# Recognition of exposed strands on a DUF971 protein by a nanobody

An exposed β-strand poses a double problem for a binder. Its backbone offers hydrogen bonds only to a partner that arrives at the proper distance and angle, while its side chains, polar and nonpolar together, must be accommodated without disturbing that alignment. The site studied here, on a DUF971 domain-containing protein from a Chloroflexota bacterium, consisted mostly of strands, and the binder was a nanobody. All structures and binding effects described below were computed, and none was measured.

Target sequence, possibly one domain of the protein: MMQITWEGGHVSSYRGEQLRWACPCAECRGEAGAPGRLSRVRNLPDEELRIQDVTLVGQYALQIRFDSGHATGLYSFSYLRSLDRADRPG

Starting nanobody: QVQLVESGGGLAQAGGSLRLSCAASGRISSGGVTAWFRQPPGKEREFVAAGFPIPGVTYYADSVKGRFTISRDNAKNTVYLQMNSLKPEDTAVYYCAADFGTGSIRIDGYAYWGQGTQVTVSS

Predicted structure:
Amino acid sequence: MMQITWEGGHVSSYRGEQLRWACPCAECRGEAGAPGRLSRVRNLPDEELRIQDVTLVGQYALQIRFDSGHATGLYSFSYLRSLDRADRPG
Amino acid sequence: QVQLVESGGGLAQAGGSLRLSCAASGRISSGGVTAWFRQPPGKEREFVAAGFPIPGVTYYADSVKGRFTISRDNAKNTVYLQMNSLKPEDTAVYYCAADFGTGSIRIDGYAYWGQGTQVTVSS
């Protein structure tokens, strides 16, 4: 479980599965009128859902690598904040 | 050349709390990631928690989420592990680990390790 403490002290919690299904990369979300990979599946193996590492990028985003090797998602802090508001009380 | 020293281990009752400290002899706050690991009796060492010094991003193993909290005091060059709602399964040697310059929370591959502190939780 990943946690972020925002300015003001609010704490957001994110599960690996939540982050994987919300991956913002072009492959997962879709591009150029094509539906993304994740819109075409209903289940992912456990290795796709387990976080292997979290890397700070440019002080504005996190790159998240999963055990499967998938690491193309760049999760801005503004995007992560929007996920917390959409996925309550979870 | 960083030296890490854990303290605060000991005996606790199930349901109790302990706070572990990891003091560093170098600047662990200068972008380094600090993590806690534990080795239960007869088992391999396992990841517990890690965090960036800034921003406040932390990652917890599922077995400890909601019960353990990693924090730090950059002025004291110290990282803490607050352990609440302790269970006998939390019995282990707890290790502080660090890596510098990567900007990455990882479940393994840390370069610097402390000697460990024993935590024993009785039922």
């Amino acid at each position: 479980m990943m946690q972020i403490t925002w300015e003001g002290g609010h704490v957001s919690s994110y599960r690996g599965e939540q982050l994987r299904w919300a991956c913002p990369c072009a492959e997962c979300r879709g591009e150029a009128g094509a539906p993304g990979r994740l819109s075409r599946v209903r289940n992912l193996p456990d290795e796709e859902l387990r976080i292997q590492d979290v890397t700070l990028v440019g002080q504005y985003a996190l790159q998240i690598r999963f055990d499967s090797g998938h690491a193309t998602g760049l999760y801005s802090f503004s995007y992560l904040r929007s996920l917390d508001r959409a996925d309550r009380p979870g | 050349q960083v030296q890490l020293v854990e303290s605060g281990g000991g005996l606790a009752q199930a349901g109790g709390s302990l706070r572990l400290s990891c003091a560093a002899s170098g600047r662990i706050s200068s972008g380094g990631v600090t993590a806690w690991f534990r080795q239960p009796p007869g088992k391999e060492r396992e990841f517990v928690a890690a965090g960036f010094p800034i921003p406040g991003v932390t990652y917890y193993a599922d077995s400890v989420k909601g019960r353990f909290t990693i924090s730090r005091d950059n002025a004291k060059n110290t990282v803490y592990l607050q352990m609440n709602s302790l269970k006998p399964e939390d019995t282990a040697v707890y290790y502080c680990a660090a890596d510098f310059g990567t900007g990455s929370i990882r479940i393994d591959g840390y370069a610097y390790w402390g000697q460990g502190t024993q935590v024993t939780v009785s039922s």

Residues are numbered sequentially along each chain, without an antibody numbering scheme.

In the starting model, binder G56 and T58 of the CDR2 loop and framework Y60 made backbone hydrogen bonds with target T5, Q3 and M1, respectively. In CDR3, G103 and I105 paired likewise with target L56 and V54. Binder F52, P55, V57 and Y59 covered a largely nonpolar surface that included target M2, I51, L56, L62 and the helix residue F77. Each round edited the reference, meaning the best nanobody so far, and was judged against it.

1. I105→E was predicted to bind more weakly. The isoleucine had shared a backbone hydrogen bond with target V54, whereas the glutamate variant could not be placed reliably. A carboxylate is costly to strip of water and may have been unsuited to this nonpolar neighbour. The starting design remained the reference.

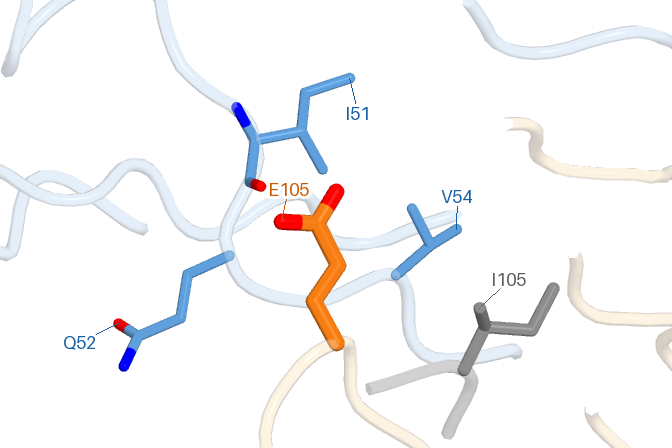
I105→E laid onto the earlier pose near target I51, Q52 and V54, with the old side chain gray, the new one orange and target residues blue. Dashes in these pictures mark polar contacts in a single prediction; the description keeps to bonds found in a majority of the models.

2. S104→M weakened predicted binding. Serine had formed a hydrogen bond to target T55, and no dependable pose emerged with methionine. Loss of the hydroxyl, added length, or both could have been responsible.

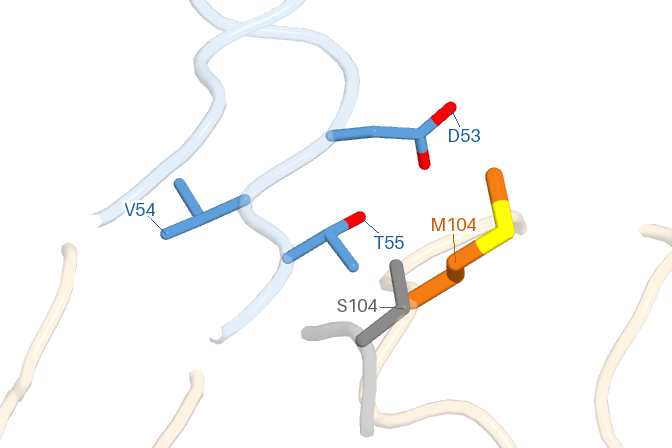
S104→M beside target D53, V54 and T55.

3. With Y59→P + S104→D + R106→V, the nanobody was predicted to bind more weakly, and its position became uncertain. The edits removed a ring lying against target M1, M2 and I51, the hydroxyl near target T55, and an arginine resting on target D53. Proline may have distorted the binder strand, and aspartate may have been repelled by target D53, but these effects could not be separated.

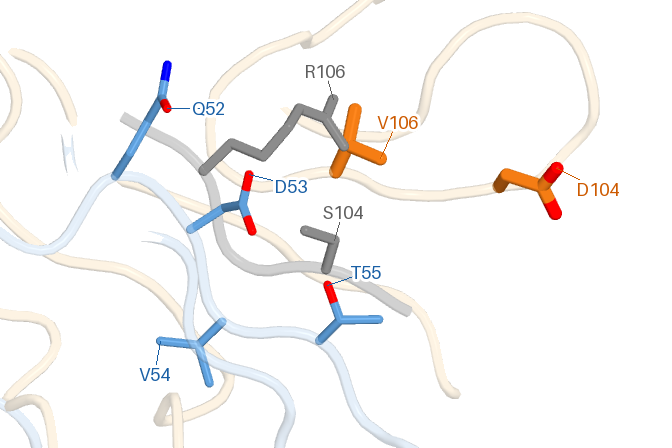
S104→D + R106→V superposed on the earlier pose, with target Q52, D53, V54 and T55.

4. S104→T gave a design predicted to bind more tightly. Threonine preserved the hydrogen bond to target T55 and added packing against both that residue and target D53. Its extra methyl group apparently filled space beside the strand while leaving the hydroxyl in reach of its partner, a combination that methionine could not offer. This design became the reference.

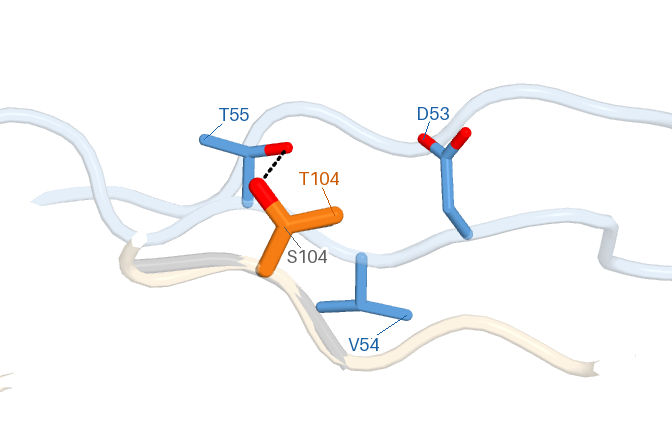
S104→T beside target D53, V54 and T55.

5. For Y59→V, the prediction was weaker binding. Valine still touched target M2 and reached target V54, but gave up the tyrosine's contacts with target M1 and I51. CDR3 also changed partners: binder T104 and the backbone of I105 gained hydrogen bonds to target D53, while T104 lost its packing there and its bond to target T55. The broad ring probably spanned this patch better than a short side chain could.

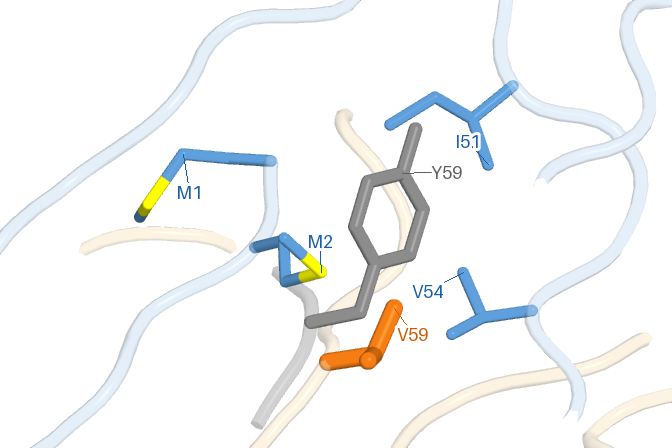
Y59→V among target M1, M2, I51 and V54.

6. I54→V + G56→Y was predicted to bind more weakly. Binder residue 54 only grazed target L56 in either form. Tyrosine retained the backbone bond to target T5 and added packing on it, so the contacts did not explain the loss.

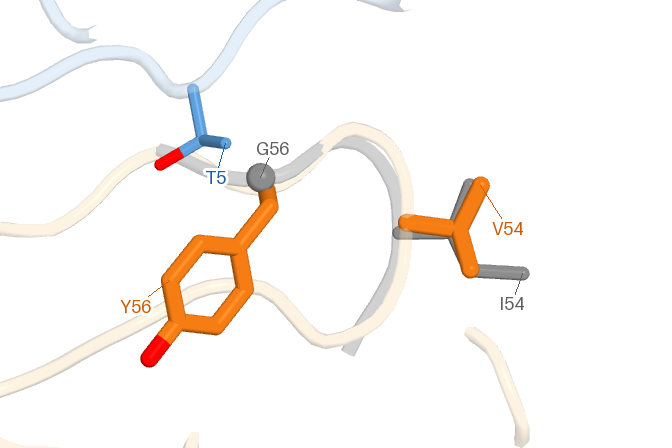
I54→V + G56→Y with target T5.

7. After T58→L, computed binding was weaker. The backbone bond to target Q3 survived, but leucine added no contact, and the adjacent binder V57 lost its packing against target L62. Threonine, being β-branched, favors an extended backbone and may have helped to aim its neighbour at the nonpolar surface.

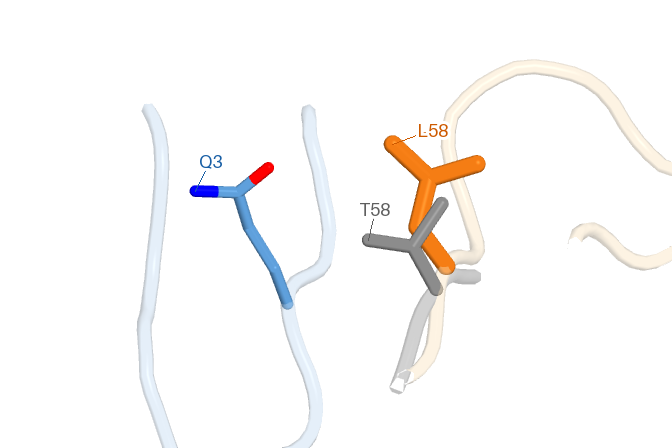
T58→L opposite target Q3.

8. F52→H + I107→Q was predicted to bind far more weakly, with no trustworthy pose. Binder F52 had rested on target V54 and L56, while I107 had scarcely reached target Q52. Both edits put polar groups in place of hydrocarbon, which plausibly cost nonpolar packing, although neither was tested alone.

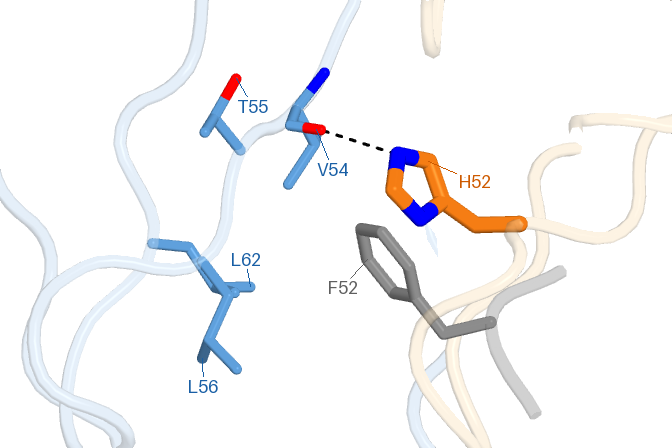
F52→H near target V54, T55, L56 and L62.

9. G56→F led to weaker predicted binding. Like tyrosine in round 6, phenylalanine kept the backbone bond to target T5 and laid its ring against that residue, so added contact again brought no benefit. Glycine can adopt backbone angles that strain other residues, and the loop may have needed that freedom.

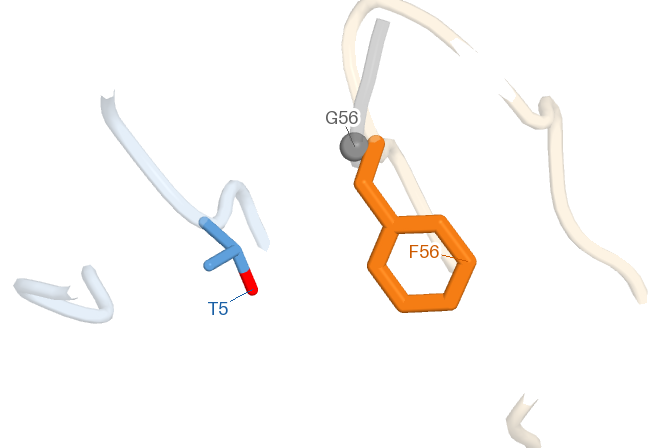
G56→F opposite target T5.

10. The combination P55→D + V57→Y + R106→M was predicted to bind much more weakly and yielded no reliable complex. Binder P55 had contacted target L56 and F77, V57 had fitted among target M2, L62 and F77, and R106 had lain against target D53. A charge beside the nonpolar patch or a large ring within it could each have been disruptive, as could the loss of arginine.

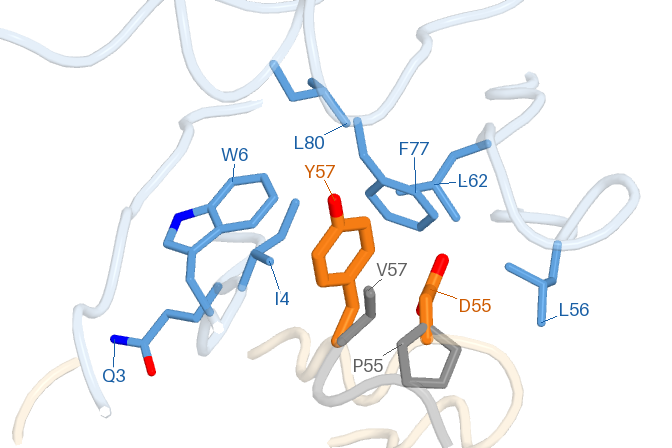
P55→D + V57→Y laid onto the earlier pose, near target I4, W6, L56, L62, F77 and L80.

11. With F52→A + V57→L + R106→L, predicted binding fell sharply, and the binding geometry was left unresolved. Alanine removed the ring that had covered target V54 and L56, while the leucines reshaped the side chain facing target L62 and F77 and removed the charge near target D53. Nonpolar character alone was evidently insufficient.

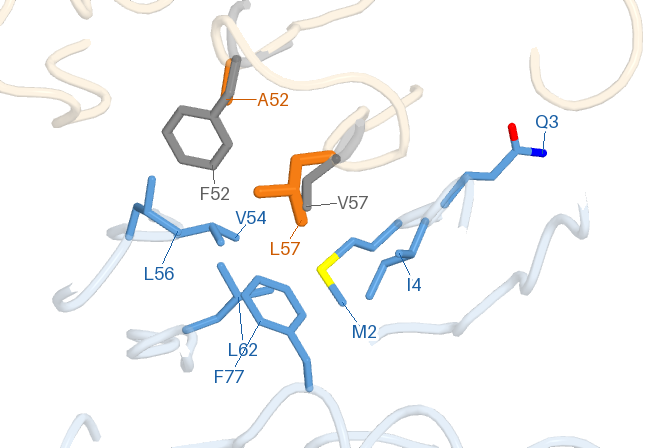
F52→A + V57→L superposed on the earlier pose, near target M2, I4, V54, L56, L62 and F77.

12. G56→L + V57→F + T104→N produced a nanobody expected to bind far more weakly. No convincing pose was found. The edits enlarged the glycine paired with target T5 and the valine facing target F77, and replaced the threonine bonded to target T55. Crowding in CDR2 was a reasonable but unproven explanation.

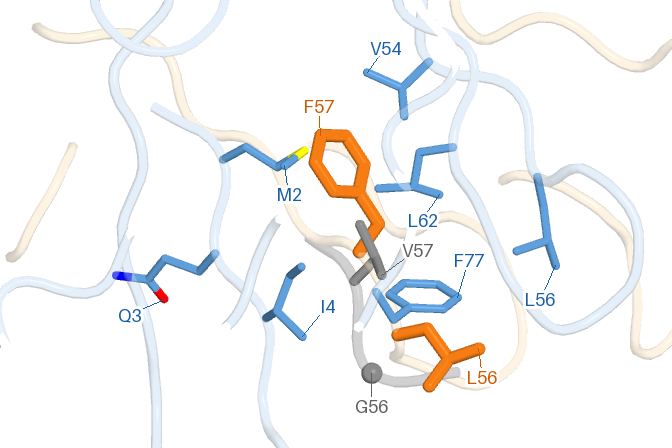
G56→L + V57→F laid onto the earlier pose, near target M2, Q3, I4, L56, L62 and F77.

13. For T58→N + R106→W, much weaker binding was predicted, and the nanobody could not be positioned with confidence. Binder T58 had paired with target Q3, and R106 had contacted target D53. Asparagine favors strands less than threonine does, and tryptophan is a bulky, uncharged neighbour for aspartate, so either edit might have contributed.

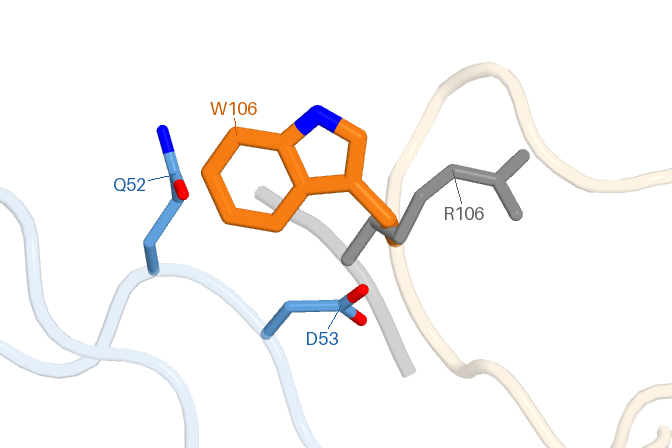
R106→W beside target Q52 and D53.

14. F52→L + G103→D + T104→I was predicted to bind far more weakly, without a credible pose. The original residues had all engaged the target strand running from D53 to L56. Isoleucine kept threonine's branching but lacked a hydroxyl for target T55, and aspartate brought negative charge toward a strand that already carried some. Leucine's share in the result was unknown.

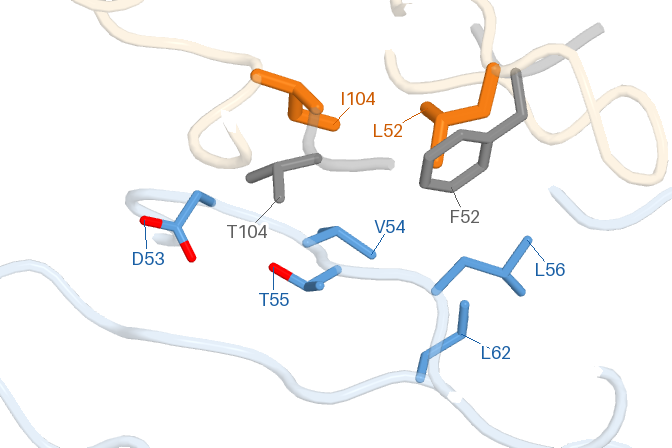
F52→L + T104→I superposed on the earlier pose, with target D53, V54, T55, L56 and L62.

15. I105→M weakened modelled binding. Methionine maintained the backbone bond to target V54 and added packing against it, leaving no obvious cause among the contacts. Since glutamate had also fared worse here, isoleucine's β-branching may have helped to hold CDR3 in shape for pairing.

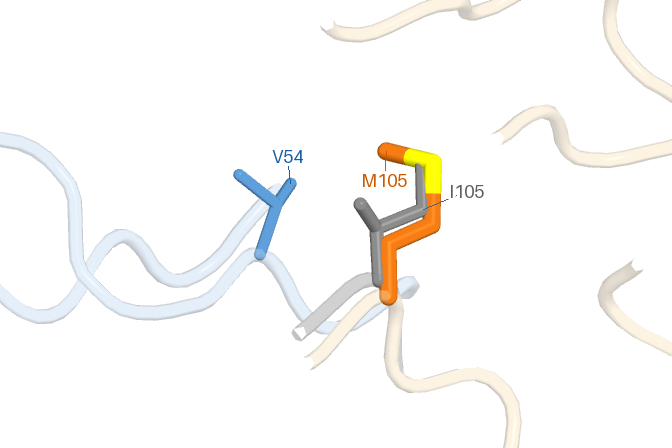
I105→M opposite target V54.

16. With P55→V, the nanobody was predicted to bind more tightly. Valine stayed against target L56 but lost proline's contact with target F77, while neighbouring binder I54 settled onto target L56 and Q59. Removing the proline ring may have let the loop adjust while remaining nonpolar. V55 joined T104 in the reference.

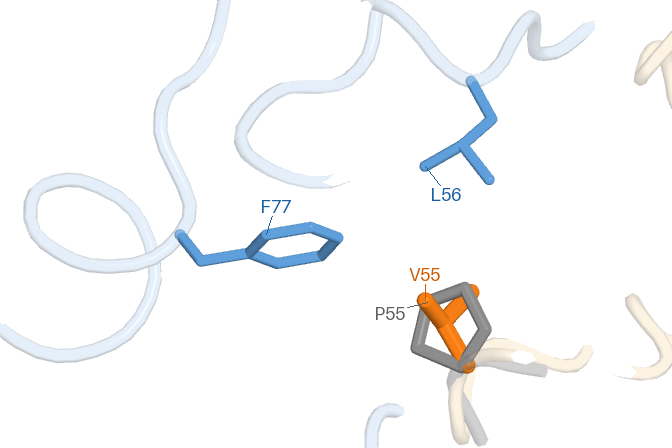
P55→V near target L56 and F77.

17. F52→L + I107→F tightened predicted binding. Leucine kept contact with target L56 but not V54, and binder I54 lost its packing on target L56. Phenylalanine at 107, however, lay against target I51 and Q52, which isoleucine had only brushed. That reach may have outweighed the losses, though neither edit was isolated. Both were carried forward, showing that L52, also present in round 14, was acceptable in different company.

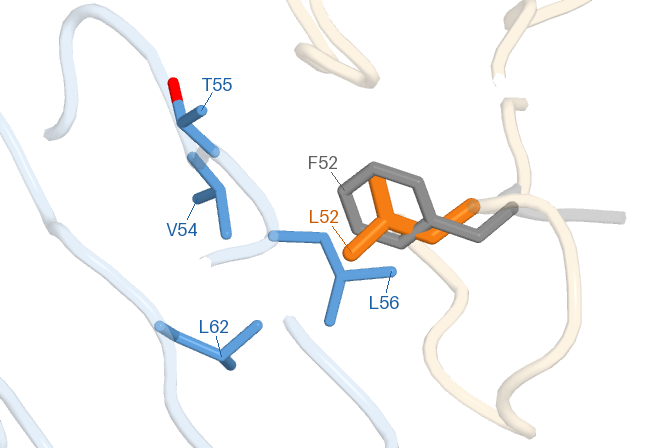
F52→L near target V54, T55, L56 and L62.

18. I54→G + F100→Y + G103→N was predicted to bind more tightly. Glycine at 54 reduced the contact with target Q59 to a graze, neither ring at 100 touched the target consistently, and asparagine at 103 kept the backbone bond to target L56. The contacts did not account for the gain, which may have arisen from loop conformation or less exposed hydrocarbon. All three edits entered the reference.

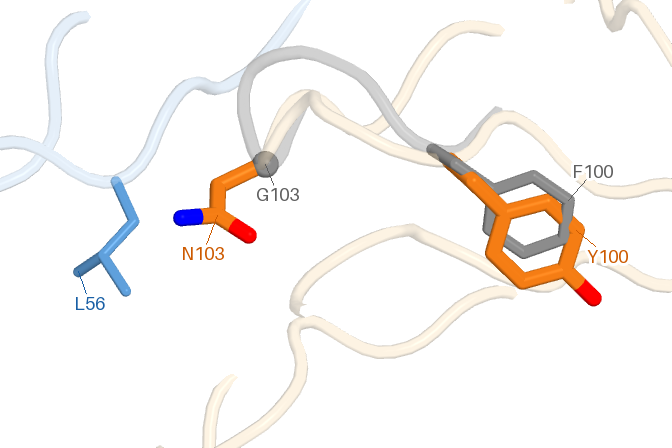
F100→Y + G103→N with target L56.

19. After G56→V + Y59→G, the design was predicted to bind far more weakly. Valine preserved the backbone bond to target T5, but glycine at 59 hardly reached target M1 and M2 and lost target I51. Binder V57 also lost a contact it had by then acquired with target I4, although binder N103 gained packing on target L56. The result agreed with the separate losses at these positions in rounds 5 and 9, and the edits were discarded.

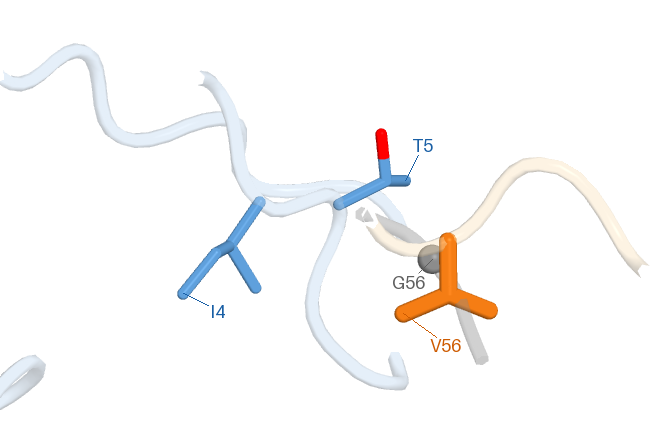
G56→V beside target I4 and T5.

The best design was the reference established in round 18, which was predicted to bind far more tightly than the start and had a confidently modelled interface. It carried F52→L + I54→G + P55→V + F100→Y + G103→N + S104→T + I107→F.

Final nanobody: QVQLVESGGGLAQAGGSLRLSCAASGRISSGGVTAWFRQPPGKEREFVAAGLPGVGVTYYADSVKGRFTISRDNAKNTVYLQMNSLKPEDTAVYYCAADYGTNTIRFDGYAYWGQGTQVTVSS

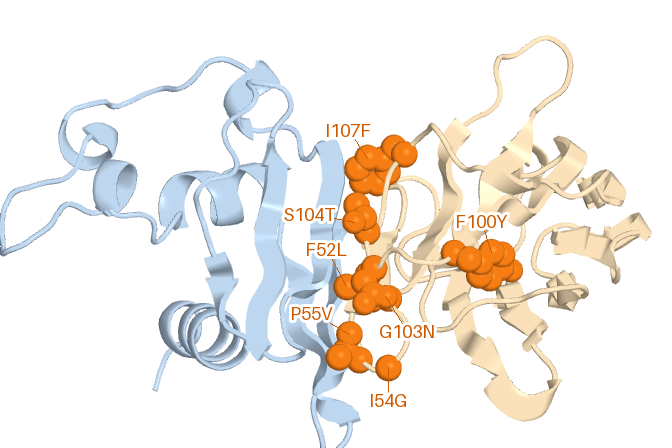
The final complex, with the target pale blue, the binder pale orange and side chains that differ from the start as orange spheres.

For this target, the predictions favored backbone pairing along both strands: binder positions 56, 58 and 60 with target T5, Q3 and M1, and positions 103 and 105 with target L56 and V54. Glycine at 56, threonine at 58 and isoleucine at 105 outperformed the replacements tried, probably by supporting that geometry. Binder position 104 did best with threonine, which offered target T55 a hydroxyl while packing against target D53.

Around this pairing, the predictions favored nonpolar or aromatic side chains of matched size: a compact valine at 57 against target M2, I4, L62 and F77, a broad tyrosine at 59 across target M1, M2 and I51, and valine at 55 against target L56. Leucine at 52, on target L56, was favored jointly with phenylalanine at 107, on target I51 and Q52, and binder G54, Y100 and N103 were supported only as a group.

The clearest changes to avoid in the binder were bulk at 56, leucine at 58, a small side chain at 59, loss of the hydroxyl at 104, and a charged or flexible chain at 105. Enlarging V57, replacing R106 and putting polar groups at 52, 55 or 107 were disfavored only in combined edits, so the case against each was less certain.